Target, a DUF2262 domain-containing protein from Verrucomicrobiaceae: MPPVPHSQIFEQFVWDNELPEWSTLDGVYRGHPENEIEVALVGDSERTLDWADFLQMSEAAWHLLMAHETRMLRDFATEIHHKHQAYFGDRWKRTSEDLLSELSLRLVCFYADGSAHLWYSGTAAFNHLDVDLGLDSDLRVTEVRFDG

Starting binder, a nanobody (VHH): QVQLQESGGGLVQPGGSLRLSCAASGLSRFIDAIGWFRQAPGKEREFVAMIYLKDGSTDYADSVKGRFTISRDNGKNTVYLQMDSLKPEDTAVYYCAARDIRLFRLSGNEQFYSWGQGTQVTVSS

Co-folded model of the target and the binder:
Amino acid sequence: MPPVPHSQIFEQFVWDNELPEWSTLDGVYRGHPENEIEVALVGDSERTLDWADFLQMSEAAWHLLMAHETRMLRDFATEIHHKHQAYFGDRWKRTSEDLLSELSLRLVCFYADGSAHLWYSGTAAFNHLDVDLGLDSDLRVTEVRFDG
Amino acid sequence: QVQLQESGGGLVQPGGSLRLSCAASGLSRFIDAIGWFRQAPGKEREFVAMIYLKDGSTDYADSVKGRFTISRDNGKNTVYLQMDSLKPEDTAVYYCAARDIRLFRLSGNEQFYSWGQGTQVTVSS
């Protein structure tokens, strides 16, 4: 296994090579005052991959995502609200802003093609379901899902 | 390491019932669902049912809705597939599998990591 690369923003990296066809480098971000955020770099084990370069790209993507996270959530607030109503029915008369305040970022996955996946934990307003954002290689949100 | 072991398959007449079990061990924090899939001879593996580990919600293939029920036994890490009103077209090897959220960007069956060895279900006409 290659040495764990050094990161200036992520820590406690551990290799996970037990996934068929995939290797992951799993770590944490501790810069958030209220919680750790998990990070995973997900690489195709059948490709030669420069993990130091992958980490550098992921660190750059992290900074962009964190600078724009609130705007990203707001850009998809209508879709999140619509899915919430479809899942829980019309009994929940919450604004989009109220629902967004009930989400906490739990995990960010980076992929070697430059795409990403953000997992948010929901509170009671989501019956503790996760909300997932899929991002393309330009870091644009292309998918919103509820997962439980 | 995730390990899944299926049991409960067998030979049954049309209209009969079987209950499949999936004993799971070594589930990591990244596993969010366990599902059942099946593969008939000469066909691709297809989705049957899944259960989300966080809230116990379920999803089913249209072909089994109303006949099959997926459930989970608290504290034992065992997932069940109750199969009622069995038909000859349900004949297949049934597999359980675990879904890893780090693989979410993959499609179809590629999101499911760790597959059991399977258990044969045969519904004779």
């Amino acid at each position: 296994m290659p040495p764990v690369p050094h990161s200036q923003i992520f820590e406690q990296f551990v290799w996970d090579n037990e996934l068929p066809e995939w290797s992951t480098l799993d770590g944490v971000y501790r810069g958030h005052p209220e919680n750790e955020i998990e990070v995973a770099l997900v690489g195709d084990s059948e490709r030669t991959l420069d993990w130091a370069d992958f980490l550098q790209m992921s660190e750059a993507a992290w900074h962009l995502l964190m600078a724009h996270e609130t705007r990203m959530l707001r850009d998809f607030a209508t879709e999140i609200h619509h899915k919430h109503q479809a899942y829980f029915g019309d009994r929940w008369k919450r604004t989009s802003e109220d629902l967004l305040s009930e989400l906490s970022l739990r995990l960010v996955c980076f992929y070697a093609d430059g795409s990403a996946h953000l997992w948010y934990s929901g509170t009671a307003a989501f019956n503790h379901l996760d909300v997932d954002l899929g991002l393309d290689s330009d870091l644009r949100v292309t998918e919103v899902r509820f997962d439980g | 390491q995730v390990q899944l072991q299926e049991s409960g398959g067998g030979l049954v007449q049309p209209g009969g019932s079987l209950r499949l079990s999936c004993a799971a061990s070594g589930l990591s924090r990244f596993i969010d669902a366990i599902g059942w899939f099946r593969q008939a001879p000469g066909k691709e593996r297809e989705f049957v049912a899944m259960i989300y580990l966080k809230d116990g919600s379920t999803d089913y293939a249209d072909s089994v809705k109303g006949r099959f029920t997926i459930s989970r036994d608290n504290g034992k890490n065992t997932v069940y597939l109750q199969m009622d009103s069995l038909k000859p077209e349900d004949t297949a090897v049934y597999y359980c599998a675990a879904r890893d959220i780090r693989l979410f960007r993959l499609s179809g069956n590629e999101q499911f990591y760790s597959w059991g060895q399977g258990t044969q279900v045969t519904v004779s006409s």

Both chains are numbered sequentially as shown. The site on the target is a patch of strands and neighbouring loops, rich in acid: Asp16, Asp26, Glu38, Asp130, Asp132 and Asp147. Among these sit the aromatic residues Trp22, Tyr111, His117 and Trp119 and the greasy Leu19 and Leu107. The starting nanobody met it mostly with CDR3, its longest binding loop. Arg102 paired with target Asp16 and Asp26, Arg99 with Asp147, and Leu103, Phe104 and Tyr113 covered nonpolar ground. From CDR1, Arg29 paired with Glu38; from CDR2, Lys54 paired with Asp130. Nothing here was measured in a laboratory: the structures and the effects on binding are all computational predictions.

Trial 1 combined L103V and Y113M, both in CDR3. Predicted affinity decreased, and the starting design remained the incumbent. Leu103 had rested against target Leu19 and Trp22; Val103 kept only Trp22. Met113 still touched Leu19 and Pro20, as Tyr113 had. The shorter valine probably covered less of the greasy surface, though the pair was not separated.

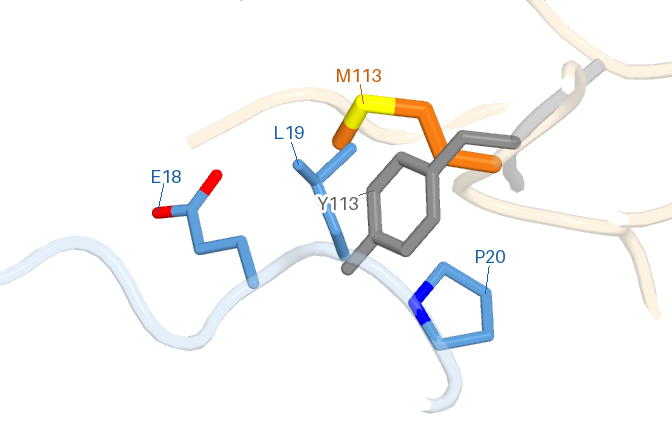
Close-up of Y113M, with the old side chain in gray, the new one in orange and target residues Glu18, Leu19 and Pro20 in blue. Each close-up shows one of several predicted models, with close polar atoms joined by dashes; only those that persist from model to model count as bonds in the text.

Trial 2 paired D32N in CDR1 with R105P in CDR3. The variant was predicted to improve binding and became the incumbent. Asp32 had sat near target Asp147, two negative charges facing each other; Asn32 instead formed a hydrogen bond with it. Pro105 kept the contacts of Arg105 with Tyr111 and His117. Relief of the charge repulsion is a plausible reason for the gain, but the contribution of Pro105 is unknown.

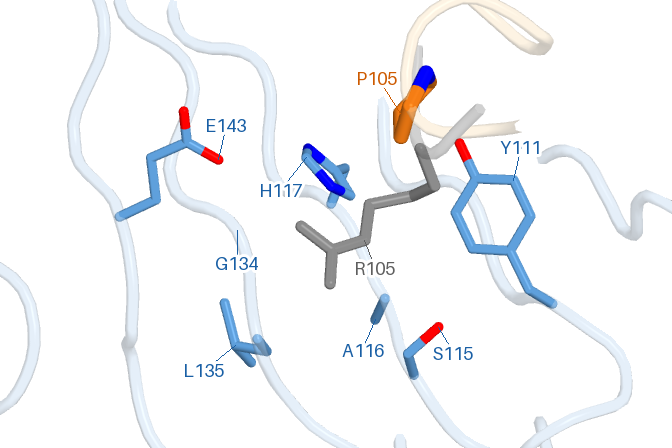
Close-up of R105P, with target residues Tyr111, Ser115, Ala116, His117, Gly134, Leu135 and Glu143.

Trial 3 brought together R29F, I101S and L103W. The result was expected to be a much weaker binder, so the incumbent stayed. Arg29 had formed a salt bridge with target Glu38, Ile101 had covered Leu107 and Trp119, and Leu103 had covered Leu19 and Trp22. The variant had no reliably modelled pose, so its new contacts cannot be read. Phenylalanine cannot replace the charge pairing of Arg29, which may be part of the loss.

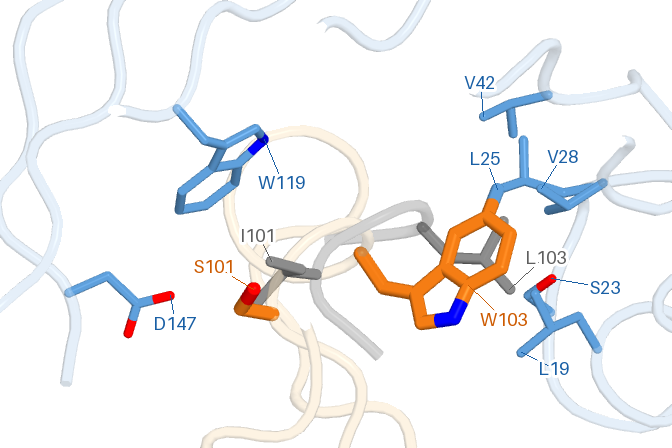
Close-up of L103W and I101S, with target residues Leu19, Ser23, Leu25, Val28, Val42, Trp119 and Asp147.

Trial 4 tested N32Q with F104Y. Predicted binding was weaker, and the incumbent was kept. Gln32 preserved the hydrogen bond to target Asp147. Tyr104 kept Phe104's contact with Arg145 and added His117 and a hydrogen bond to Glu143. Elsewhere, binder Tyr113 lost a hydrogen bond to target Trp22. On balance, these contacts do not explain the decline.

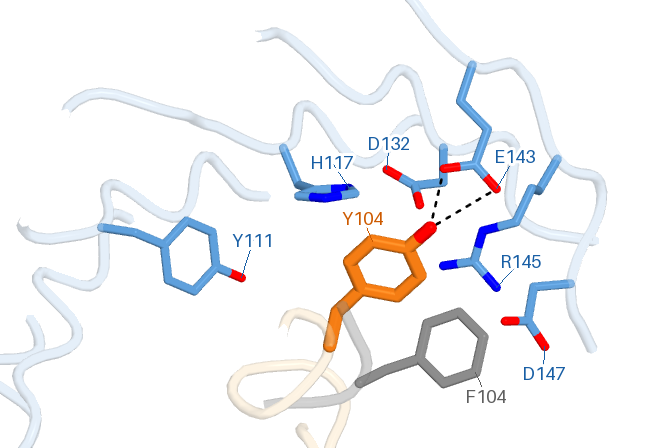
Close-up of F104Y, with target residues Tyr111, His117, Asp132, Glu143, Arg145 and Asp147.

Trial 5 joined R102Y to F104L. Predicted affinity fell sharply, leaving the incumbent in place. Arg102 had been the most connected residue in the interface: salt bridges to target Asp16 and Asp26, a side-chain hydrogen bond to Thr24, a backbone hydrogen bond to Tyr111, and contact with Ala40 and Cys109. Phe104 had lain against Arg145. No dependable pose was found for the variant. Tyrosine has no positive charge to offer the two aspartates, a likely but unisolated cause.

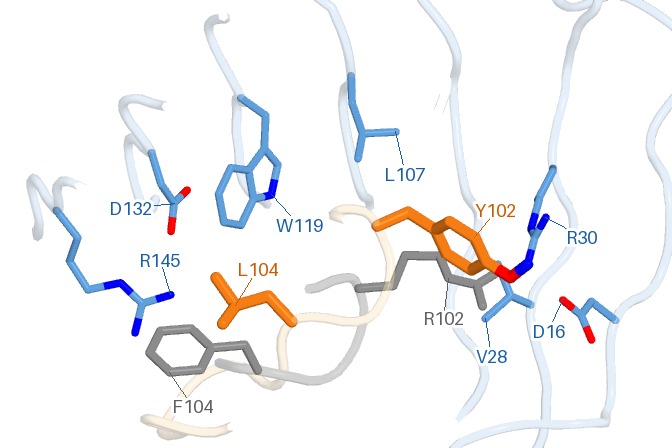
Close-up of R102Y and F104L, with target residues Asp16, Val28, Arg30, Leu107, Trp119, Asp132 and Arg145.

Trial 6 returned position 32 to aspartate with N32D and added Y113F. It was predicted to impair binding and was not adopted. Asp32 had no steady contact with the target, whereas Asn32 had bonded to Asp147. Phe113 still covered Leu19 and Pro20 but lost the hydrogen bonds of Tyr113 to Trp22 and to the backbone of Pro20. The lost polar contacts fit the decline, without showing which mutation mattered more.

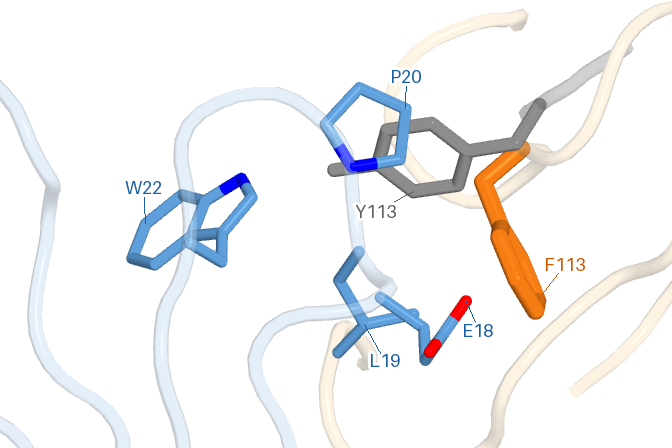
Close-up of Y113F, with target residues Glu18, Leu19, Pro20 and Trp22.

Trial 7 carried K54P, F104S and, again, Y113F. The variant was expected to be a far weaker binder, and the incumbent held. Lys54 had paired with target Asp130 and bonded to the backbone of His128; Pro54 kept only contact with Gly148. Ser104 touched Trp119 instead of Arg145, Phe113 again lacked Tyr113's hydrogen bonds, and binder Asp55 lost its contact with Gly148. Losing the positive charge at position 54 probably hurt, though three changes were made together.

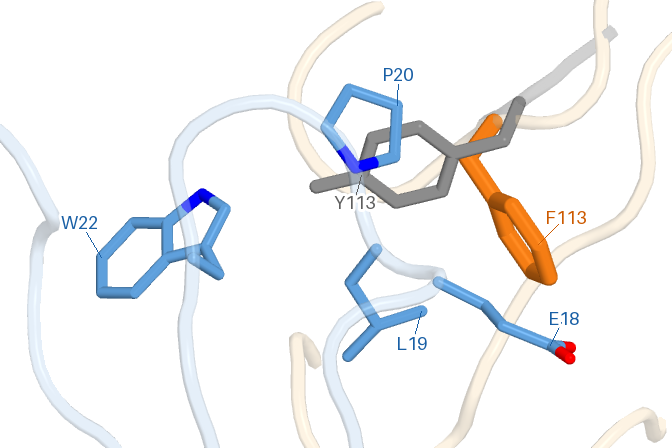
Close-up of Y113F, with target residues Glu18, Leu19, Pro20 and Trp22.

Trial 8 put N32P alongside I101L. Predicted binding was much weaker, so neither mutation was carried forward. Asn32 had bonded to target Asp147, and Ile101 had lain against Leu107 and Trp119. The variant's pose was too uncertain to compare contacts. Proline's side chain cannot form the hydrogen bond that asparagine made, which may have contributed.

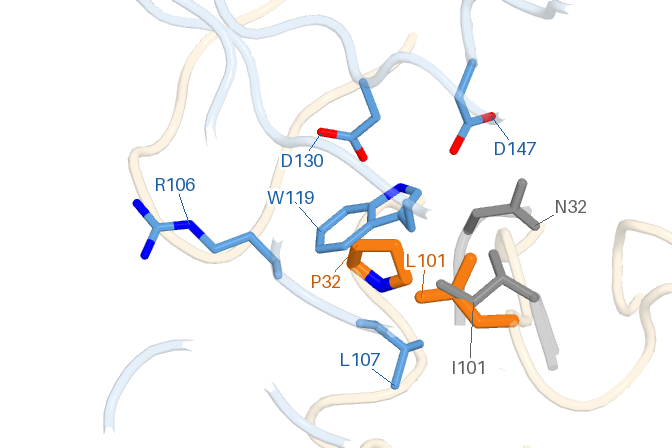
Close-up of I101L and N32P, with target residues Arg106, Leu107, Trp119, Asp130 and Asp147.

Trial 9 made N32I and R102P together. Predicted affinity dropped by a large margin, and the incumbent was unchanged. At stake were Asn32's hydrogen bond to target Asp147 and Arg102's network around Asp16, Asp26 and Thr24. Again, no trustworthy pose emerged. Both replacements are nonpolar, a poor match for the acidic groups those residues had faced.

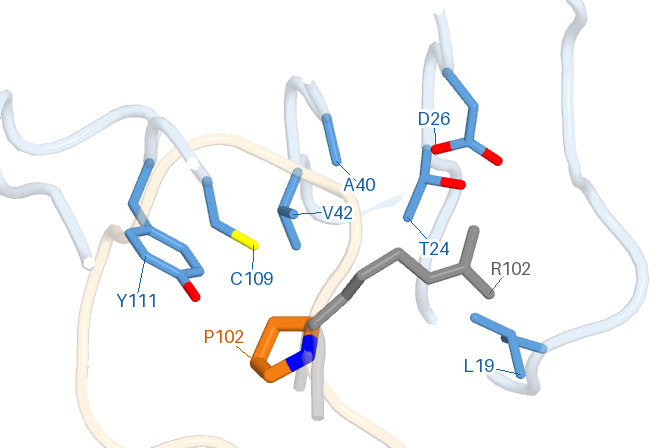
Close-up of R102P, the variant laid onto the earlier design's pose, with target residues Leu19, Thr24, Asp26, Ala40, Val42, Cys109 and Tyr111.

Trial 10 combined K54L, R102P and L106Y. It was predicted to impair binding severely, and the incumbent survived. Lys54 had paired with target Asp130, Arg102 with Asp16 and Asp26, and Leu106 had rested against Trp22 and Tyr111. The variant's placement could not be trusted. Two positive charges facing acidic residues were removed at once, probably a major part of the loss.

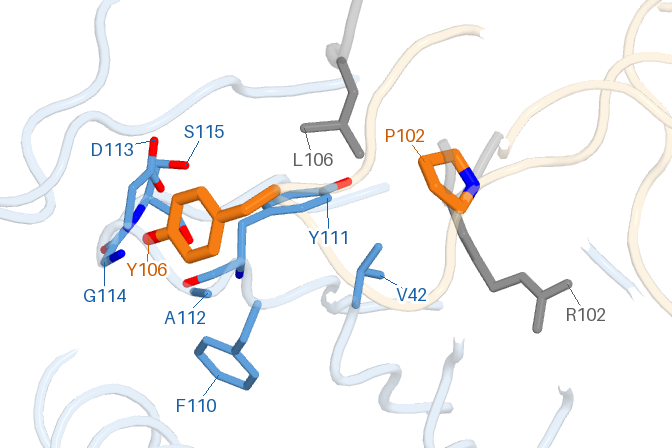
Close-up of R102P and L106Y, the variant laid onto the earlier design's pose, with target residues Val42, Phe110, Tyr111, Ala112, Asp113, Gly114 and Ser115.

Trial 11 joined D55S in CDR2 to I101L in CDR3. Predicted affinity increased, and this variant became the incumbent. Asp55 had bonded to target Tyr87 and, backbone to backbone, to Gly148; Ser55 made only light contact around Asn127 to Leu129 and Gly148. Leu101 kept Ile101's contacts with Leu107 and Trp119. Lys54 exchanged its hydrogen bond to the backbone of His128 for one to Ser121. Contacts alone do not account for the gain; removing a negative charge near an acidic surface may have helped.

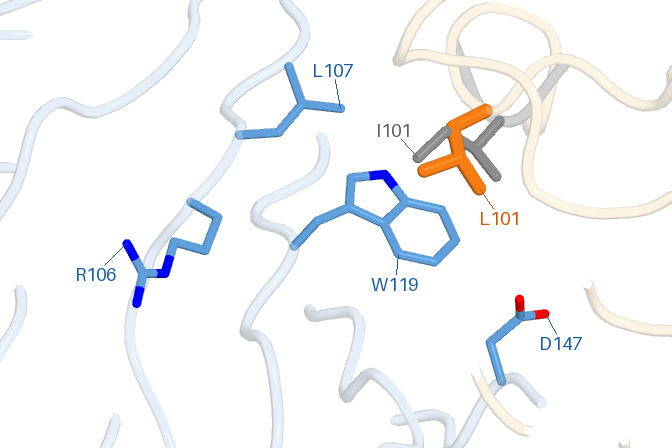
Close-up of I101L, with target residues Arg106, Leu107, Trp119 and Asp147.

Trial 12 introduced F30G and S55A. The outcome was a steep fall in predicted affinity, and the incumbent remained. Phe30 had covered target Asp26 and Leu107, while Gly30 only grazed Leu107. Ala55 kept the same light contacts as Ser55. Nearby, Leu101 lost Leu107, and Arg102 lost its packing against Thr24 and Val42. Glycine's lack of a side chain is the likelier problem, although S55A was not tested alone.

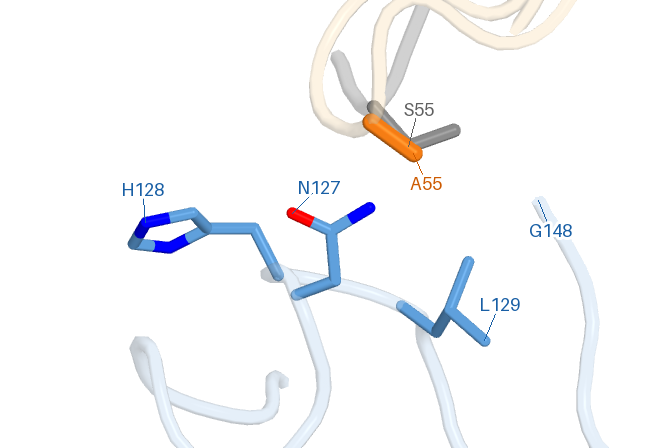
Close-up of S55A, with target residues Asn127, His128, Leu129 and Gly148.

Trial 13 placed Y52D in CDR2 with L106F in CDR3. Predicted binding was far weaker, and both mutations were dropped. Tyr52 had touched target Asp147 and Gly148; Asp52 kept only Gly148, and the hydrogen bond from Asn32 to Asp147 disappeared. Phe106 still touched Trp22, as Leu106 had. A new negative charge beside Asp147 would be expected to repel it.

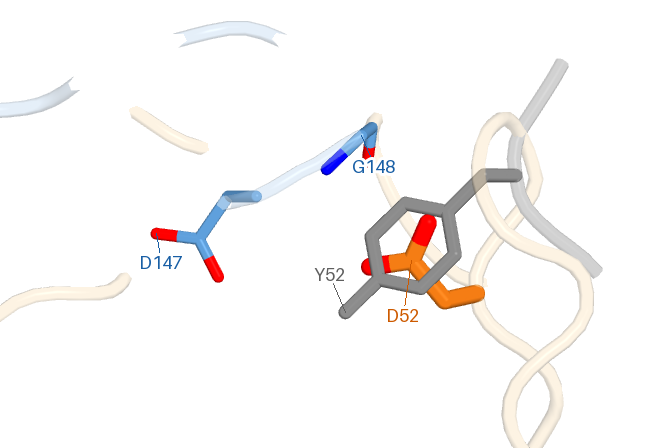
Close-up of Y52D, with target residues Asp147 and Gly148.

Trial 14 made Y52F, L101Y and L106R together. The variant was expected to be a stronger binder and replaced the incumbent. Phe52 kept Tyr52's contacts with target Asp147 and Gly148. Tyr101 still covered Leu107 and Trp119, and added hydrogen bonds to the target's Arg106 and Asp130. The binder's new Arg106 stayed against Trp22 and bonded to the backbone of Pro20. The added polar contacts plausibly explain the improvement, but not how much each mutation gave.

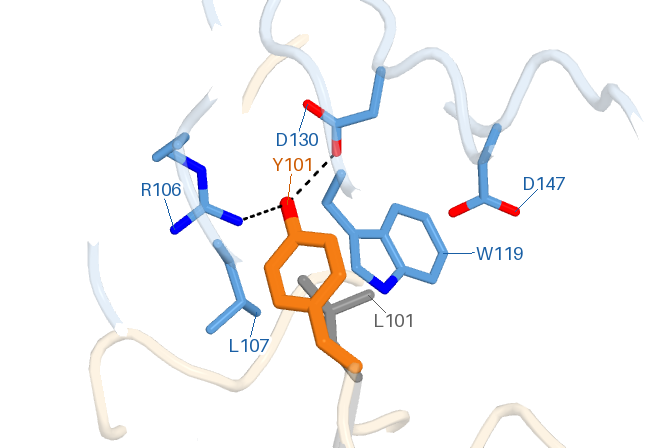
Close-up of L101Y, with target residues Arg106, Leu107, Trp119, Asp130 and Asp147.

Trial 15 reversed two of those changes with F52Y and Y101L, and added L103Y. Predicted affinity decreased, so the incumbent stood. Tyr52 touched the same target residues as Phe52. Leu101 lost the hydrogen bonds to Arg106 and Asp130. Tyr103 kept Leu19 and Trp22 and reached Thr24 and Val42, but binder Arg102 lost its contacts with Leu19 and Val42. The missing hydrogen bonds at position 101 are a reasonable, unproven explanation.

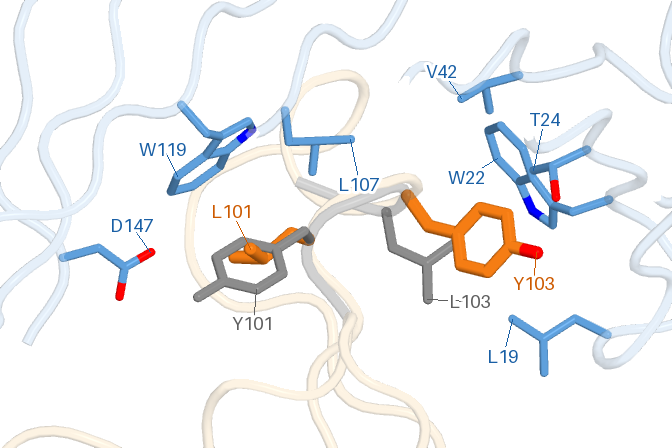
Close-up of Y101L and L103Y, with target residues Leu19, Trp22, Thr24, Val42, Leu107, Trp119 and Asp147.

Trial 16 paired R99H with Y113I. It was predicted to bind much more weakly, and the incumbent was retained. Arg99 had formed a salt bridge with target Asp147; His99 held no steady contact. Ile113 still touched Leu19 and Pro20. Lys54 also lost its hydrogen bond to Ser121, and Tyr101 its bond to the target's Arg106. Histidine, usually less positively charged than arginine, probably could not replace the salt bridge.

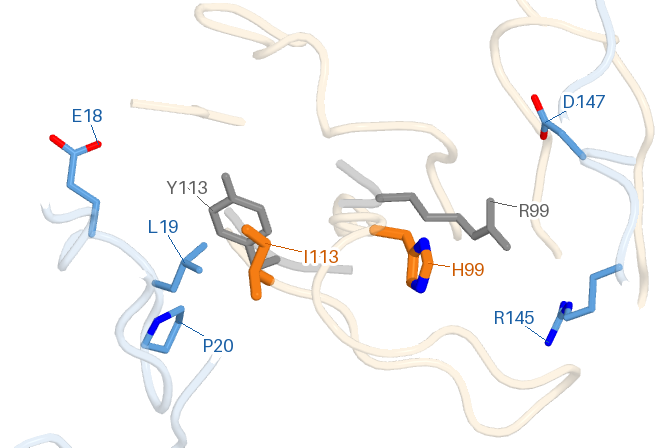
Close-up of Y113I and R99H, with target residues Glu18, Leu19, Pro20, Arg145 and Asp147.

The best design overall was therefore the one from trial 14, predicted to bind far more strongly than the start. It carried D32N/Y52F/D55S/I101Y/R105P/L106R.

Final binder: QVQLQESGGGLVQPGGSLRLSCAASGLSRFINAIGWFRQAPGKEREFVAMIFLKSGSTDYADSVKGRFTISRDNGKNTVYLQMDSLKPEDTAVYYCAARDYRLFPRSGNEQFYSWGQGTQVTVSS

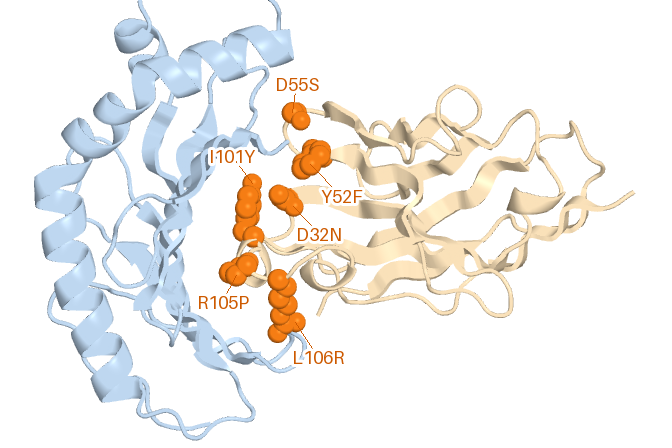
The whole final complex, with the target in pale blue, the binder in pale orange and the side chains that differ from the start as orange spheres.

The predictions favor a binder that answers this target's acidic patch with positive charge. Arg102, facing Asp16 and Asp26, is the centre; Arg99 serves Asp147, Lys54 serves Asp130 and Arg29 serves Glu38. Every variant that replaced one of these was predicted to be far worse, though always alongside other mutations. Position 32 favors a neutral polar side chain: asparagine did best, while aspartate, glutamine, proline and isoleucine all appeared in losing combinations.

Around the charges, the surface wants nonpolar and aromatic cover. Phe30, Leu103, Phe104 and Tyr113 were never replaced in a winning variant. Position 52 suits an aromatic ring, with phenylalanine and tyrosine making the same contacts. Position 101 accepted leucine, but tyrosine, which adds hydrogen bonds while keeping the greasy contact, was part of the best design. Arg106 and Pro105 also arrived in winning combinations, so their separate value is unsettled, as is that of Ser55, which touches the target only lightly.

What to avoid, on these predictions, is negative charge near Asp147, loss of the positive side chains, proline at positions 32, 54 or 102, and glycine in place of Phe30. Because mutations were always combined, these are strong hints rather than isolated effects.